Side-chain substitutions in a minibinder against an Erysipelotrichia phosphoesterase

A surface that mixes carboxylates, exposed backbone and nonpolar side chains poses a chemical problem: a binder must cover the nonpolar parts while replacing the water it strips from the polar ones. The site considered here, on a phosphoesterase from an Erysipelotrichia bacterium, was such a surface, with acidic loops and a short helix beside several strands. All structures and binding effects below were predicted, and none of the binders was made or assayed.

Target sequence: MVNYTKIVVMSDSHGYSGNVYFVMDKEKDAHYMFHLGDVCDWPDIFDDLVIIKGNNDYFDLPDKIVTEIAGLRFFLIHSHRQSGFNLKNRLVDLAKENDCDIVLYGHTHMYNDEFVDGIRLLNPGSLYYNRDRSDIGYMIIEIFDDKKYTVTRKFL

Starting binder, 79 residues: MRPERFLSPAFLARMRESFLELLRNLGDEESVREVERRLRRFAVYADVDPRARAIYRALRRLFRRALRELRRRQGRRSR

Predicted structure:
Amino acid sequence: MVNYTKIVVMSDSHGYSGNVYFVMDKEKDAHYMFHLGDVCDWPDIFDDLVIIKGNNDYFDLPDKIVTEIAGLRFFLIHSHRQSGFNLKNRLVDLAKENDCDIVLYGHTHMYNDEFVDGIRLLNPGSLYYNRDRSDIGYMIIEIFDDKKYTVTRKFL
Amino acid sequence: MRPERFLSPAFLARMRESFLELLRNLGDEESVREVERRLRRFAVYADVDPRARAIYRALRRLFRRALRELRRRQGRRSR
């Protein structure tokens, strides 16, 4: 059996919903599409997007999601309530409490991909403005057989 | 009583109607793949919202029925 799963992860578009539509169209073959918060637009205009609530979103959206995809457990959170110098340790604690392998988070407007205490912390950066002045972008996670996967940063 | 985070009833209703429209227009393999992708993505919400889960299960049943009907039509027509 050949297994392949493609996940698109974006965040912090702050009302620039044209950027969200662009990514969704460009990556329309993805099996999953996640927006990690501060979409700052009506969430129901995005038929095909799973949205986490950010600190600037006013609609009822999930504050967090735990989901298993292709044998990997993902913890999705915006992280505005965990922010501070201990952010990464707090995210690791949440992942361990929920038996998750990977945390997908937003809020900081900075791309991140690192392992902390055996947990992978992934932030796609912003579709609006990155604090490190990198180009706006998103992330693709591709999962293959035996839970092998790759993470790729993409730019608009 | 414990507060729960829910997708709004209006959001869930619109998502349901969007799926029903896709099912009404089911006509080729690309449309089948699009419904499959959208159901897979919606299932993530079904994990955290019981109303989304109920809608998801109903839509899966309707999709299976619509797909069987499409296959019957394809079998009757020369292509």

In the starting model, the binder's first helix lay against target Pro43, Asp44 and Asp47. Its second helix ran from target Asp47 and Asp48 across Tyr32, Val50 and Ile65. Each candidate was made from the current lead, the best design up to that point, and compared with it.

Candidate 1. F11E/R14H was expected to reduce affinity. Binder Phe11 had rested on target Pro43 and Asp44, while Arg14 formed a salt bridge with Asp44. The variant had no reliable binding pose. Replacing a ring with a carboxylate beside an aspartate, while removing a neighboring positive charge, plausibly caused repulsion, but the two effects were not separated.

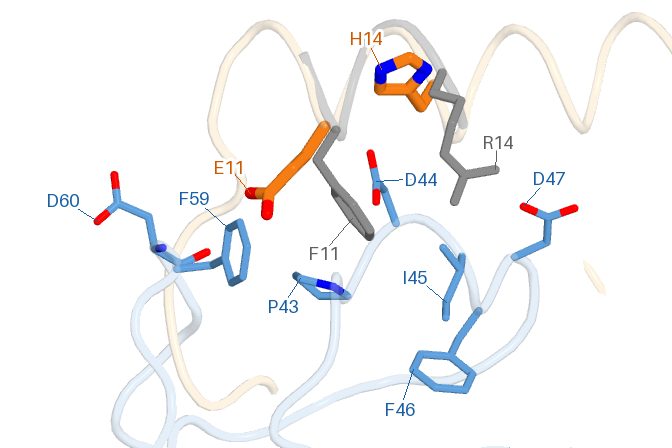
F11E/R14H overlaid on the earlier pose near target Pro43, Asp44 and Asp47, with old side chains gray, new ones orange and target residues blue. These views use one predicted model apiece and draw its polar contacts as dashes; the discussion ignores those that don't recur across predictions.

Candidate 2. Lower affinity was predicted for R14M/R37D. Methionine could not keep the salt bridge from binder Arg14 to target Asp44, and Arg37, which only grazed target Lys28 and Ala30, had its charge reversed. The complex could not be modelled with confidence. Either change may have made the binder less suited to this acidic surface.

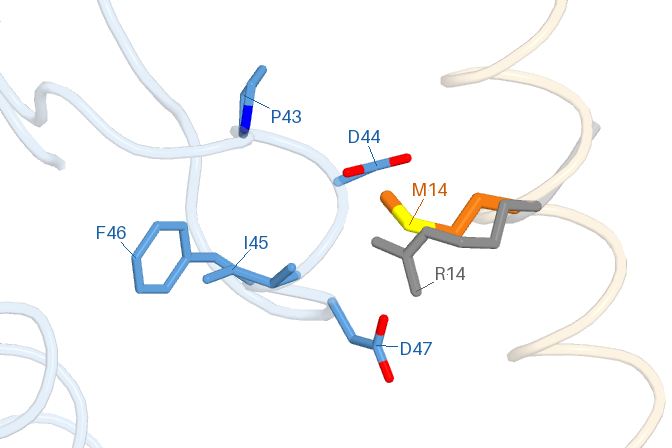
R14M overlaid on the earlier pose near target Pro43, Asp44 and Asp47.

Candidate 3. R41K was expected to enhance affinity, and it became the current lead. On the second helix, Arg41 had formed a salt bridge with target Asp48, hydrogen-bonded to the Ala30 backbone and touched Met33. Lys41 instead bonded to the backbone of target Phe46, Asp47 and Leu49 and packed against Asp48, Leu49 and Val50. Its compact ammonium group probably fitted among the loop's carbonyl oxygens better than a flat guanidinium could. Nearby, binder Arg38 gained a bond to the target Asp47 backbone, and Arg37 took over its packing on Asp48.

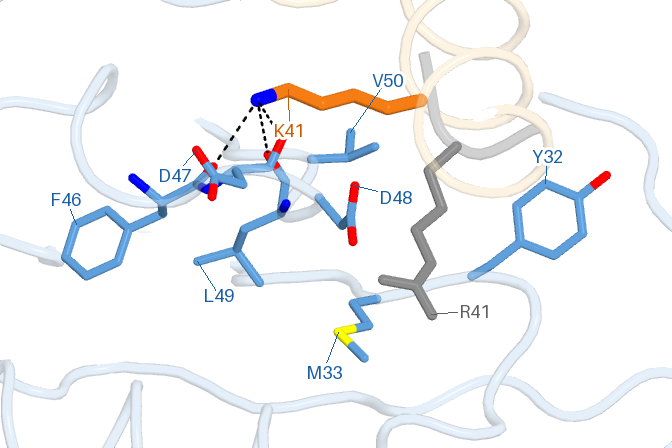
R41K with target Met33 and the segment from Phe46 to Val50.

Candidate 4. R40A was expected to reduce affinity greatly. Binder Arg40, on the second helix, had lain against target His31 and Tyr32, and with alanine there no dependable pose emerged. A methyl group presumably could not cover those rings as the long arginine side chain had.

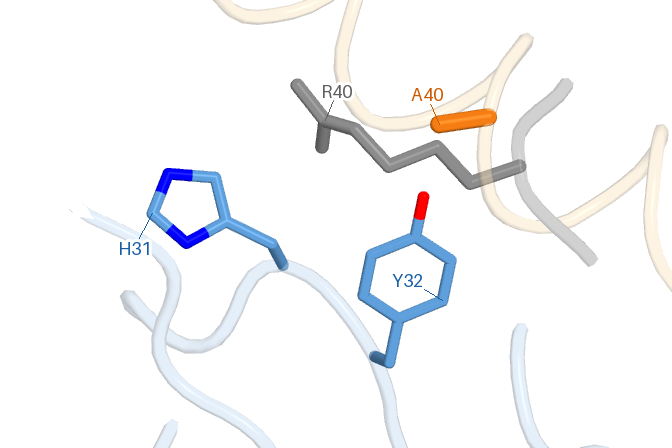
R40A beside target His31 and Tyr32.

Candidate 5. For R2K/R5E/R14L, the prediction was a large loss of affinity, with no trustworthy pose. Binder Arg2 and Arg5, in the N-terminal loop, had no lasting target contacts, whereas Arg14 paired with target Asp44. Losing that pair was one possible cause, and the drop in overall positive charge was another.

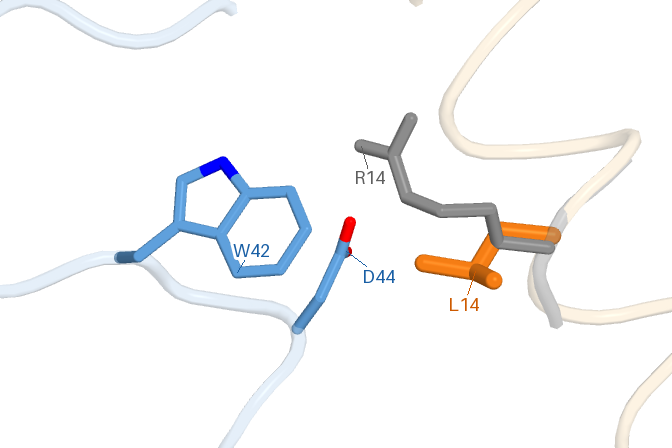
R14L overlaid on the earlier pose beside target Trp42 and Asp44.

Candidate 6. R5P was expected to leave affinity about the same. Neither arginine nor proline at this loop position held steadily to the target, although neighboring binder Phe6 gained packing on target Leu61. Arg5 thus appeared dispensable, but the substitution was not carried forward.

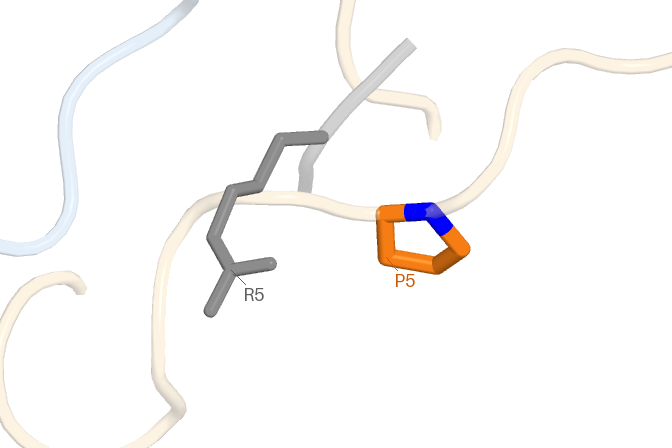
R5P, with the old binder overlaid on the new pose and no target residue near enough to draw.

Candidate 7. R38K sharply lowered predicted affinity. Binder Arg38 had formed salt bridges with both target Asp47 and Asp48. Lysine kept the bridge and a backbone hydrogen bond to Asp47, but lost its packing there and the bridge to Asp48. The broad guanidinium seemed necessary to span two carboxylates. The same exchange therefore had opposite effects at positions 38 and 41.

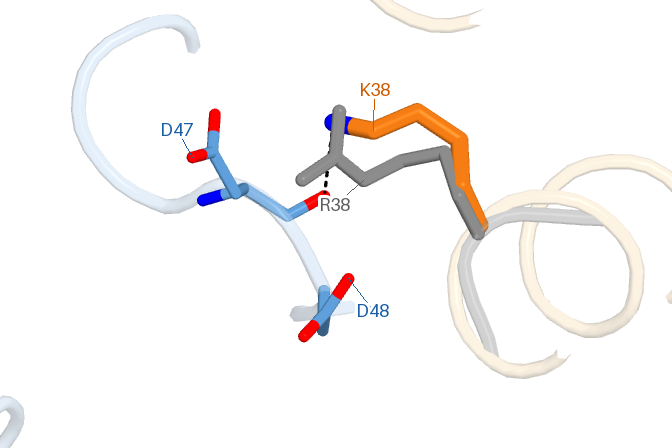
R38K beside target Asp47 and Asp48.

Candidate 8. R5V/R14N/Y45F was expected to reduce affinity substantially, and its placement on the target was uncertain. Binder Tyr45 had packed on target Val50, Pro62 and Ile65 and hydrogen-bonded to the Ile51 backbone. Phenylalanine lacked the hydroxyl for that bond, and Asn14 lacked the charge to pair with target Asp44. Both were likelier causes than the change at position 5, which had no stable contact.

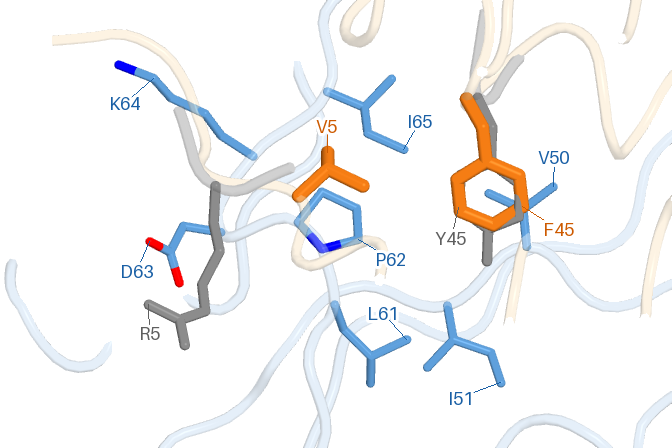
Y45F and R5V overlaid on the earlier pose near target Val50, Ile51, Pro62 and Ile65.

Candidate 9. Much weaker binding was predicted for R2Y/R40Y/V44Y, which gave no credible pose. Binder Val44 had nestled among target Tyr32, Phe34, Val50, Ile65 and Thr67, where a tyrosine may have been too large. The candidate also gave up the Arg40 side chain that covered target His31 and Tyr32, so crowding could not be singled out. Arg2 had no steady contact to lose.

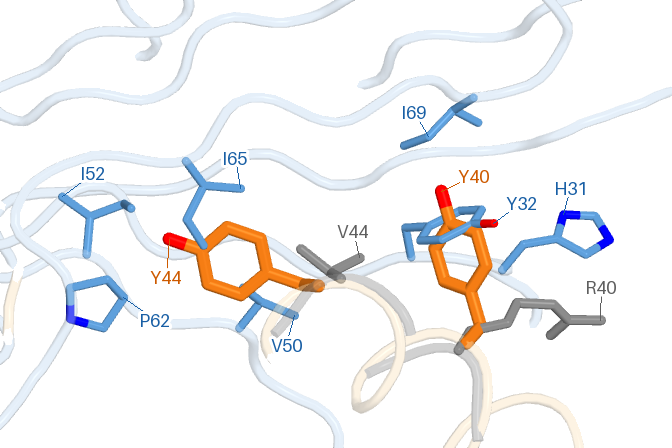
V44Y and R40Y overlaid on the earlier pose near target His31, Tyr32, Val50 and Ile65.

Candidate 10. R5F/D47T was expected to enhance affinity and replaced the current lead. The binder's own Asp47, on the second helix, had hydrogen-bonded to target Thr67, whereas threonine only brushed Ile65, Val66 and Thr67. Phe5, like Arg5, made no persistent contact. Elsewhere, binder Lys41 gained packing on target Asp47 and Ser8 lost packing on target Asp60. These contacts did not explain the gain, and neither substitution could be credited alone.

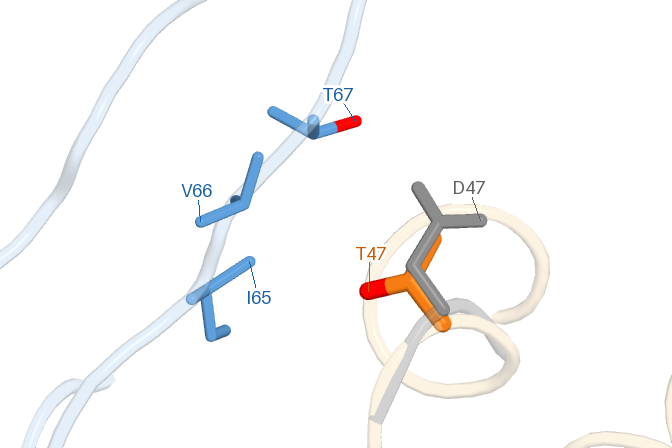
Binder D47T beside target Ile65, Val66 and Thr67.

Candidate 11. A steep fall in affinity was expected from R14L/R38H/V48Y, and no pose was well supported. Two binder arginines that paired with target Asp44, Asp47 and Asp48 were removed, and a bulky ring replaced Val48, which had packed on target Pro62 and Ile65. Given candidate 7, losing Arg38 might have been enough.

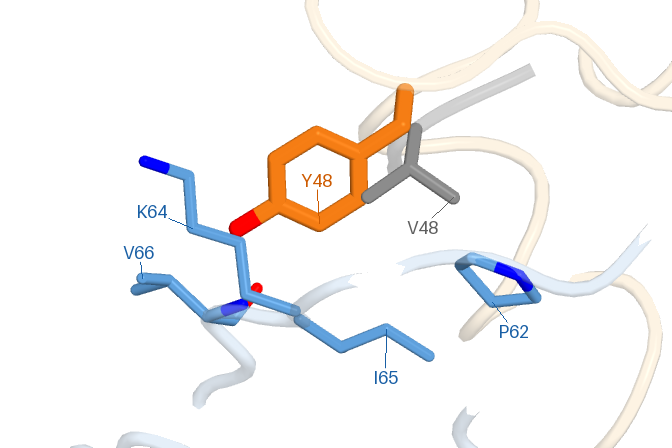
V48Y near target Pro62, Lys64, Ile65 and Val66.

Candidate 12. L7M/S8D/R40M was expected to reduce affinity markedly, with the binding mode left unresolved. Binder Leu7 had lightly touched target Asp60, Leu61 and Pro62, and Ser8 just reached Asp60. The new Asp8 may have repelled that aspartate. Methionine, although long, may also have been a poor replacement for Arg40 against target His31 and Tyr32.

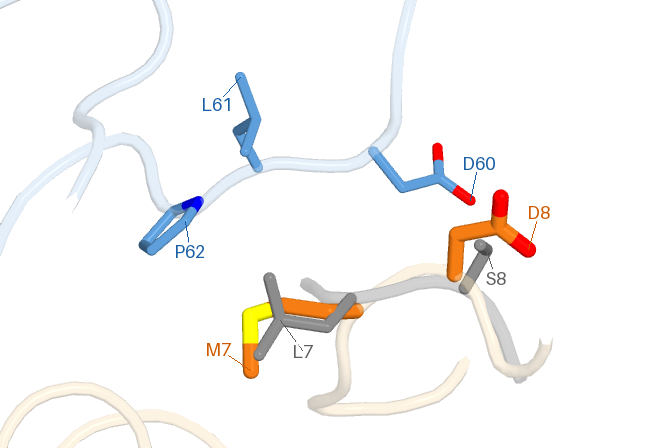
L7M and S8D overlaid on the earlier pose near target Asp60, Leu61 and Pro62.

Candidate 13. With F6S/R14H/V35A, affinity was expected to rise, and this became the current lead. Binder His14 gave up the salt bridge to target Asp44 but still packed there, and it hydrogen-bonded to the Asp44 backbone and to Asp47. Ser6 barely reached target Asp60, losing the packing on Leu61 and Pro62 and the backbone bond to Leu61 that Phe6 had made. Position 35 had no steady contact either way. Binder Arg37 gained a bond to the target Ala30 backbone, while Arg38, Lys41 and Val44 each shed a contact. The new hydrogen bonds may have helped, though no substitution was isolated. Since candidate 1 also carried His14, its loss more probably arose from Glu11, allowing for the different background.

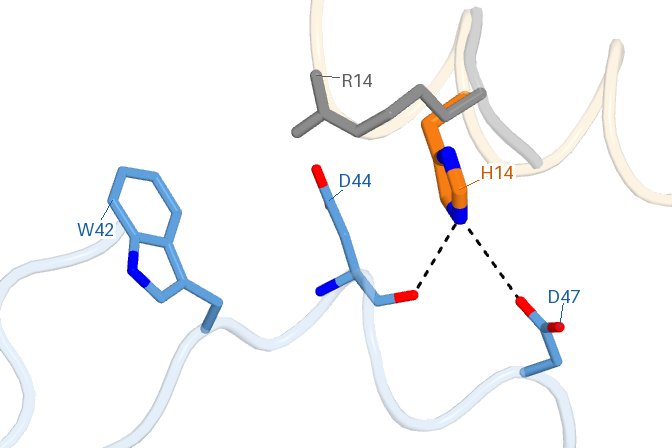
R14H beside target Trp42, Asp44 and Asp47.

Candidate 14. The reversion K41R was expected to reduce affinity greatly. Arginine regained its salt bridge with target Asp48 and bonded to the Ala30 and Asp48 backbone, but lysine's bonds to Phe46, Asp47 and Leu49 vanished. Binder Arg37 also lost its contacts with target Ala30, His31 and Met33, suggesting that the two arginines competed for one space.

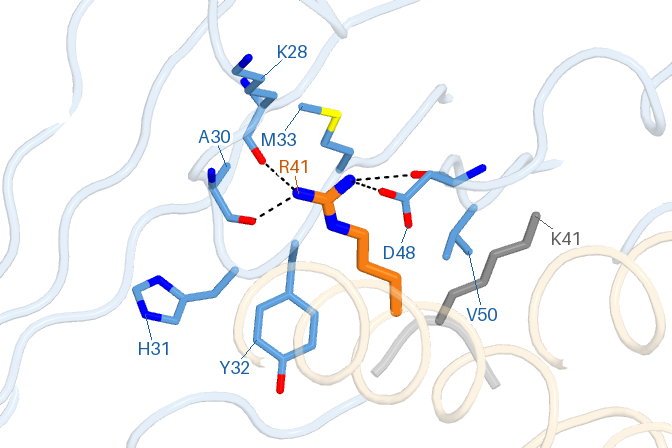
K41R among target Ala30, Met33, Asp48 and Val50.

Candidate 15. Predicted affinity dropped far below that of the current lead with F5L/R37K/Y45F. Binder Phe5 had by now settled on target Asp60, Leu61 and Pro62, whereas leucine touched Pro62 and Asp63. Lys37 kept arginine's salt bridge to target Asp48 and its bond to the Lys28 backbone, but lost Ala30, His31 and Met33. Phe45 stayed on target Val50 and Pro62, without the Ile51 hydrogen bond or the Ile65 contact. Each of these conservative changes removed contacts, and any could have contributed.

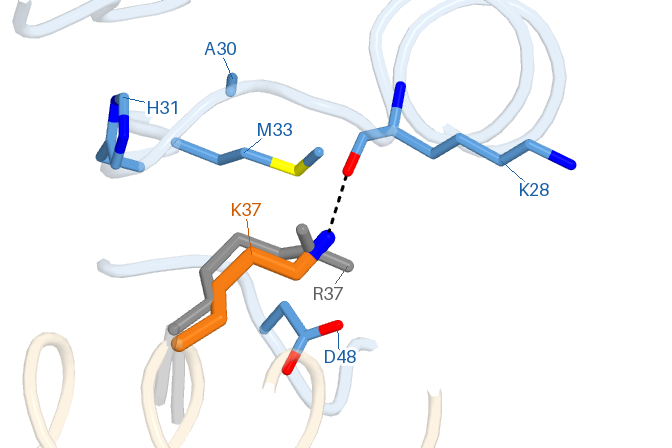
R37K near target Lys28, Ala30, His31, Met33 and Asp48.

Candidate 16. L7V/V48W was expected to reduce affinity by a wide margin. Binder Leu7 had covered target Leu61 and Pro62, while the shorter valine reached only Pro62. Trp48 lost valine's packing on target Pro62 and Ile65 and merely skimmed Val66, perhaps because the indole did not fit. New contacts from the binder's N-terminal loop to target Asp63 and Lys64 evidently did not compensate.

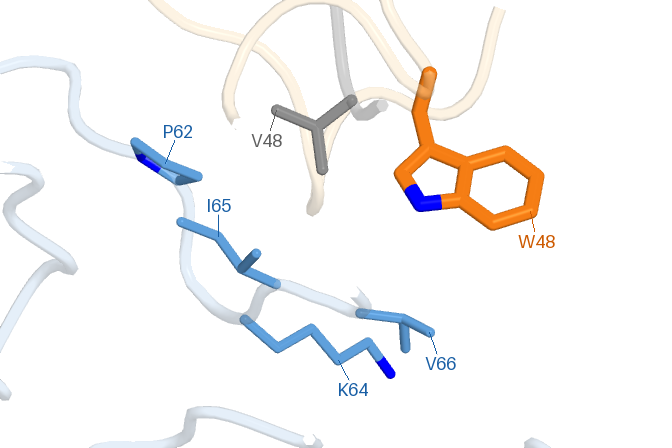
V48W near target Pro62, Lys64, Ile65 and Val66.

Candidate 17. K41Y brought a large expected reduction in affinity. Tyrosine packed on target Asp48, Leu49 and Val50 but made none of lysine's three backbone hydrogen bonds, and binder Arg37 lost its hold on target Ala30 and His31. Together with the arginine results, this suggested that neither bulk nor positive charge alone could replace a well-placed ammonium group.

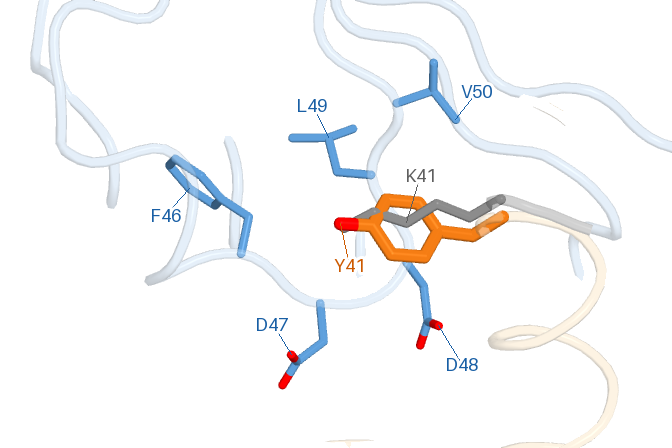
K41Y beside the target segment from Phe46 to Val50.

Candidate 18. R40Q was expected to reduce affinity considerably. Glutamine still packed on target Tyr32 but no longer on His31, and binder Val44 lost contact with target Thr67. As with alanine, arginine's reach or its charge was apparently missed.

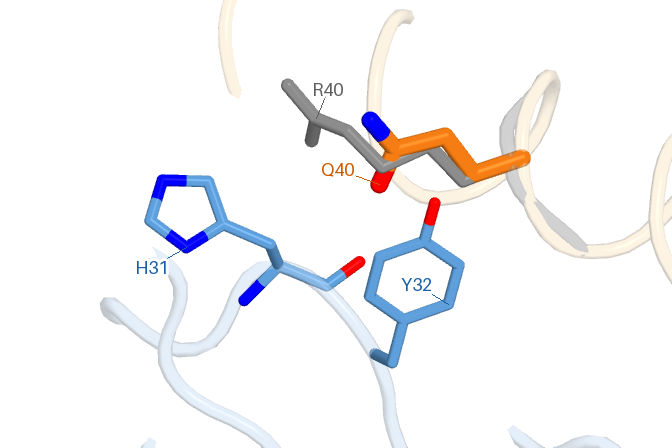
R40Q beside target His31 and Tyr32.

The best design overall was candidate 13, which carried R5F/F6S/R14H/V35A/R41K/D47T relative to the start. Its interface was modelled with confidence, and its predicted affinity was far higher than that of the starting binder.

Final binder: MRPEFSLSPAFLAHMRESFLELLRNLGDEESVREAERRLRKFAVYATVDPRARAIYRALRRLFRRALRELRRRQGRRSR

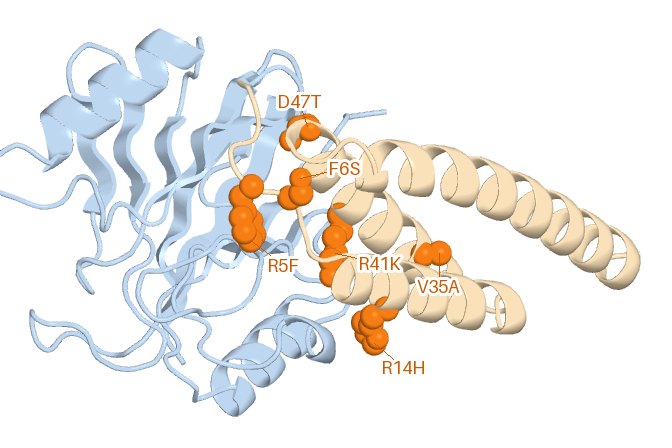
The whole final complex, with the target pale blue, the binder pale orange and the side chains that differ from the start as orange spheres.

The predictions favored a binder whose second helix carried three distinct basic side chains, each supported by single substitutions: lysine at 41 for the backbone of target Phe46, Asp47 and Leu49; arginine at 38 to span target Asp47 and Asp48; and arginine at 40 to cover target His31 and Tyr32. Evidence from combined substitutions also favored Arg37 near target Ala30 and Asp48, valines at 44 and 48 on the nonpolar patch around target Ile65, and Tyr45 to join packing with a hydrogen bond to the target Ile51 backbone. Binder Thr47 bonded to the target Val66 backbone in the final model, though its own contribution was unknown.

On the first helix, the favored design placed Phe11 over target Pro43 and Asp44, with His14 and Ser18 as hydrogen-bonding partners for target Asp47. In the N-terminal loop, Phe5 and Leu7 covered target Leu61 and Pro62. The predictions argued against exchanging the favored lysine and arginines for one another, shortening residue 40 and, less certainly, putting large rings at 44 or 48 or adding carboxylates near the target's aspartates.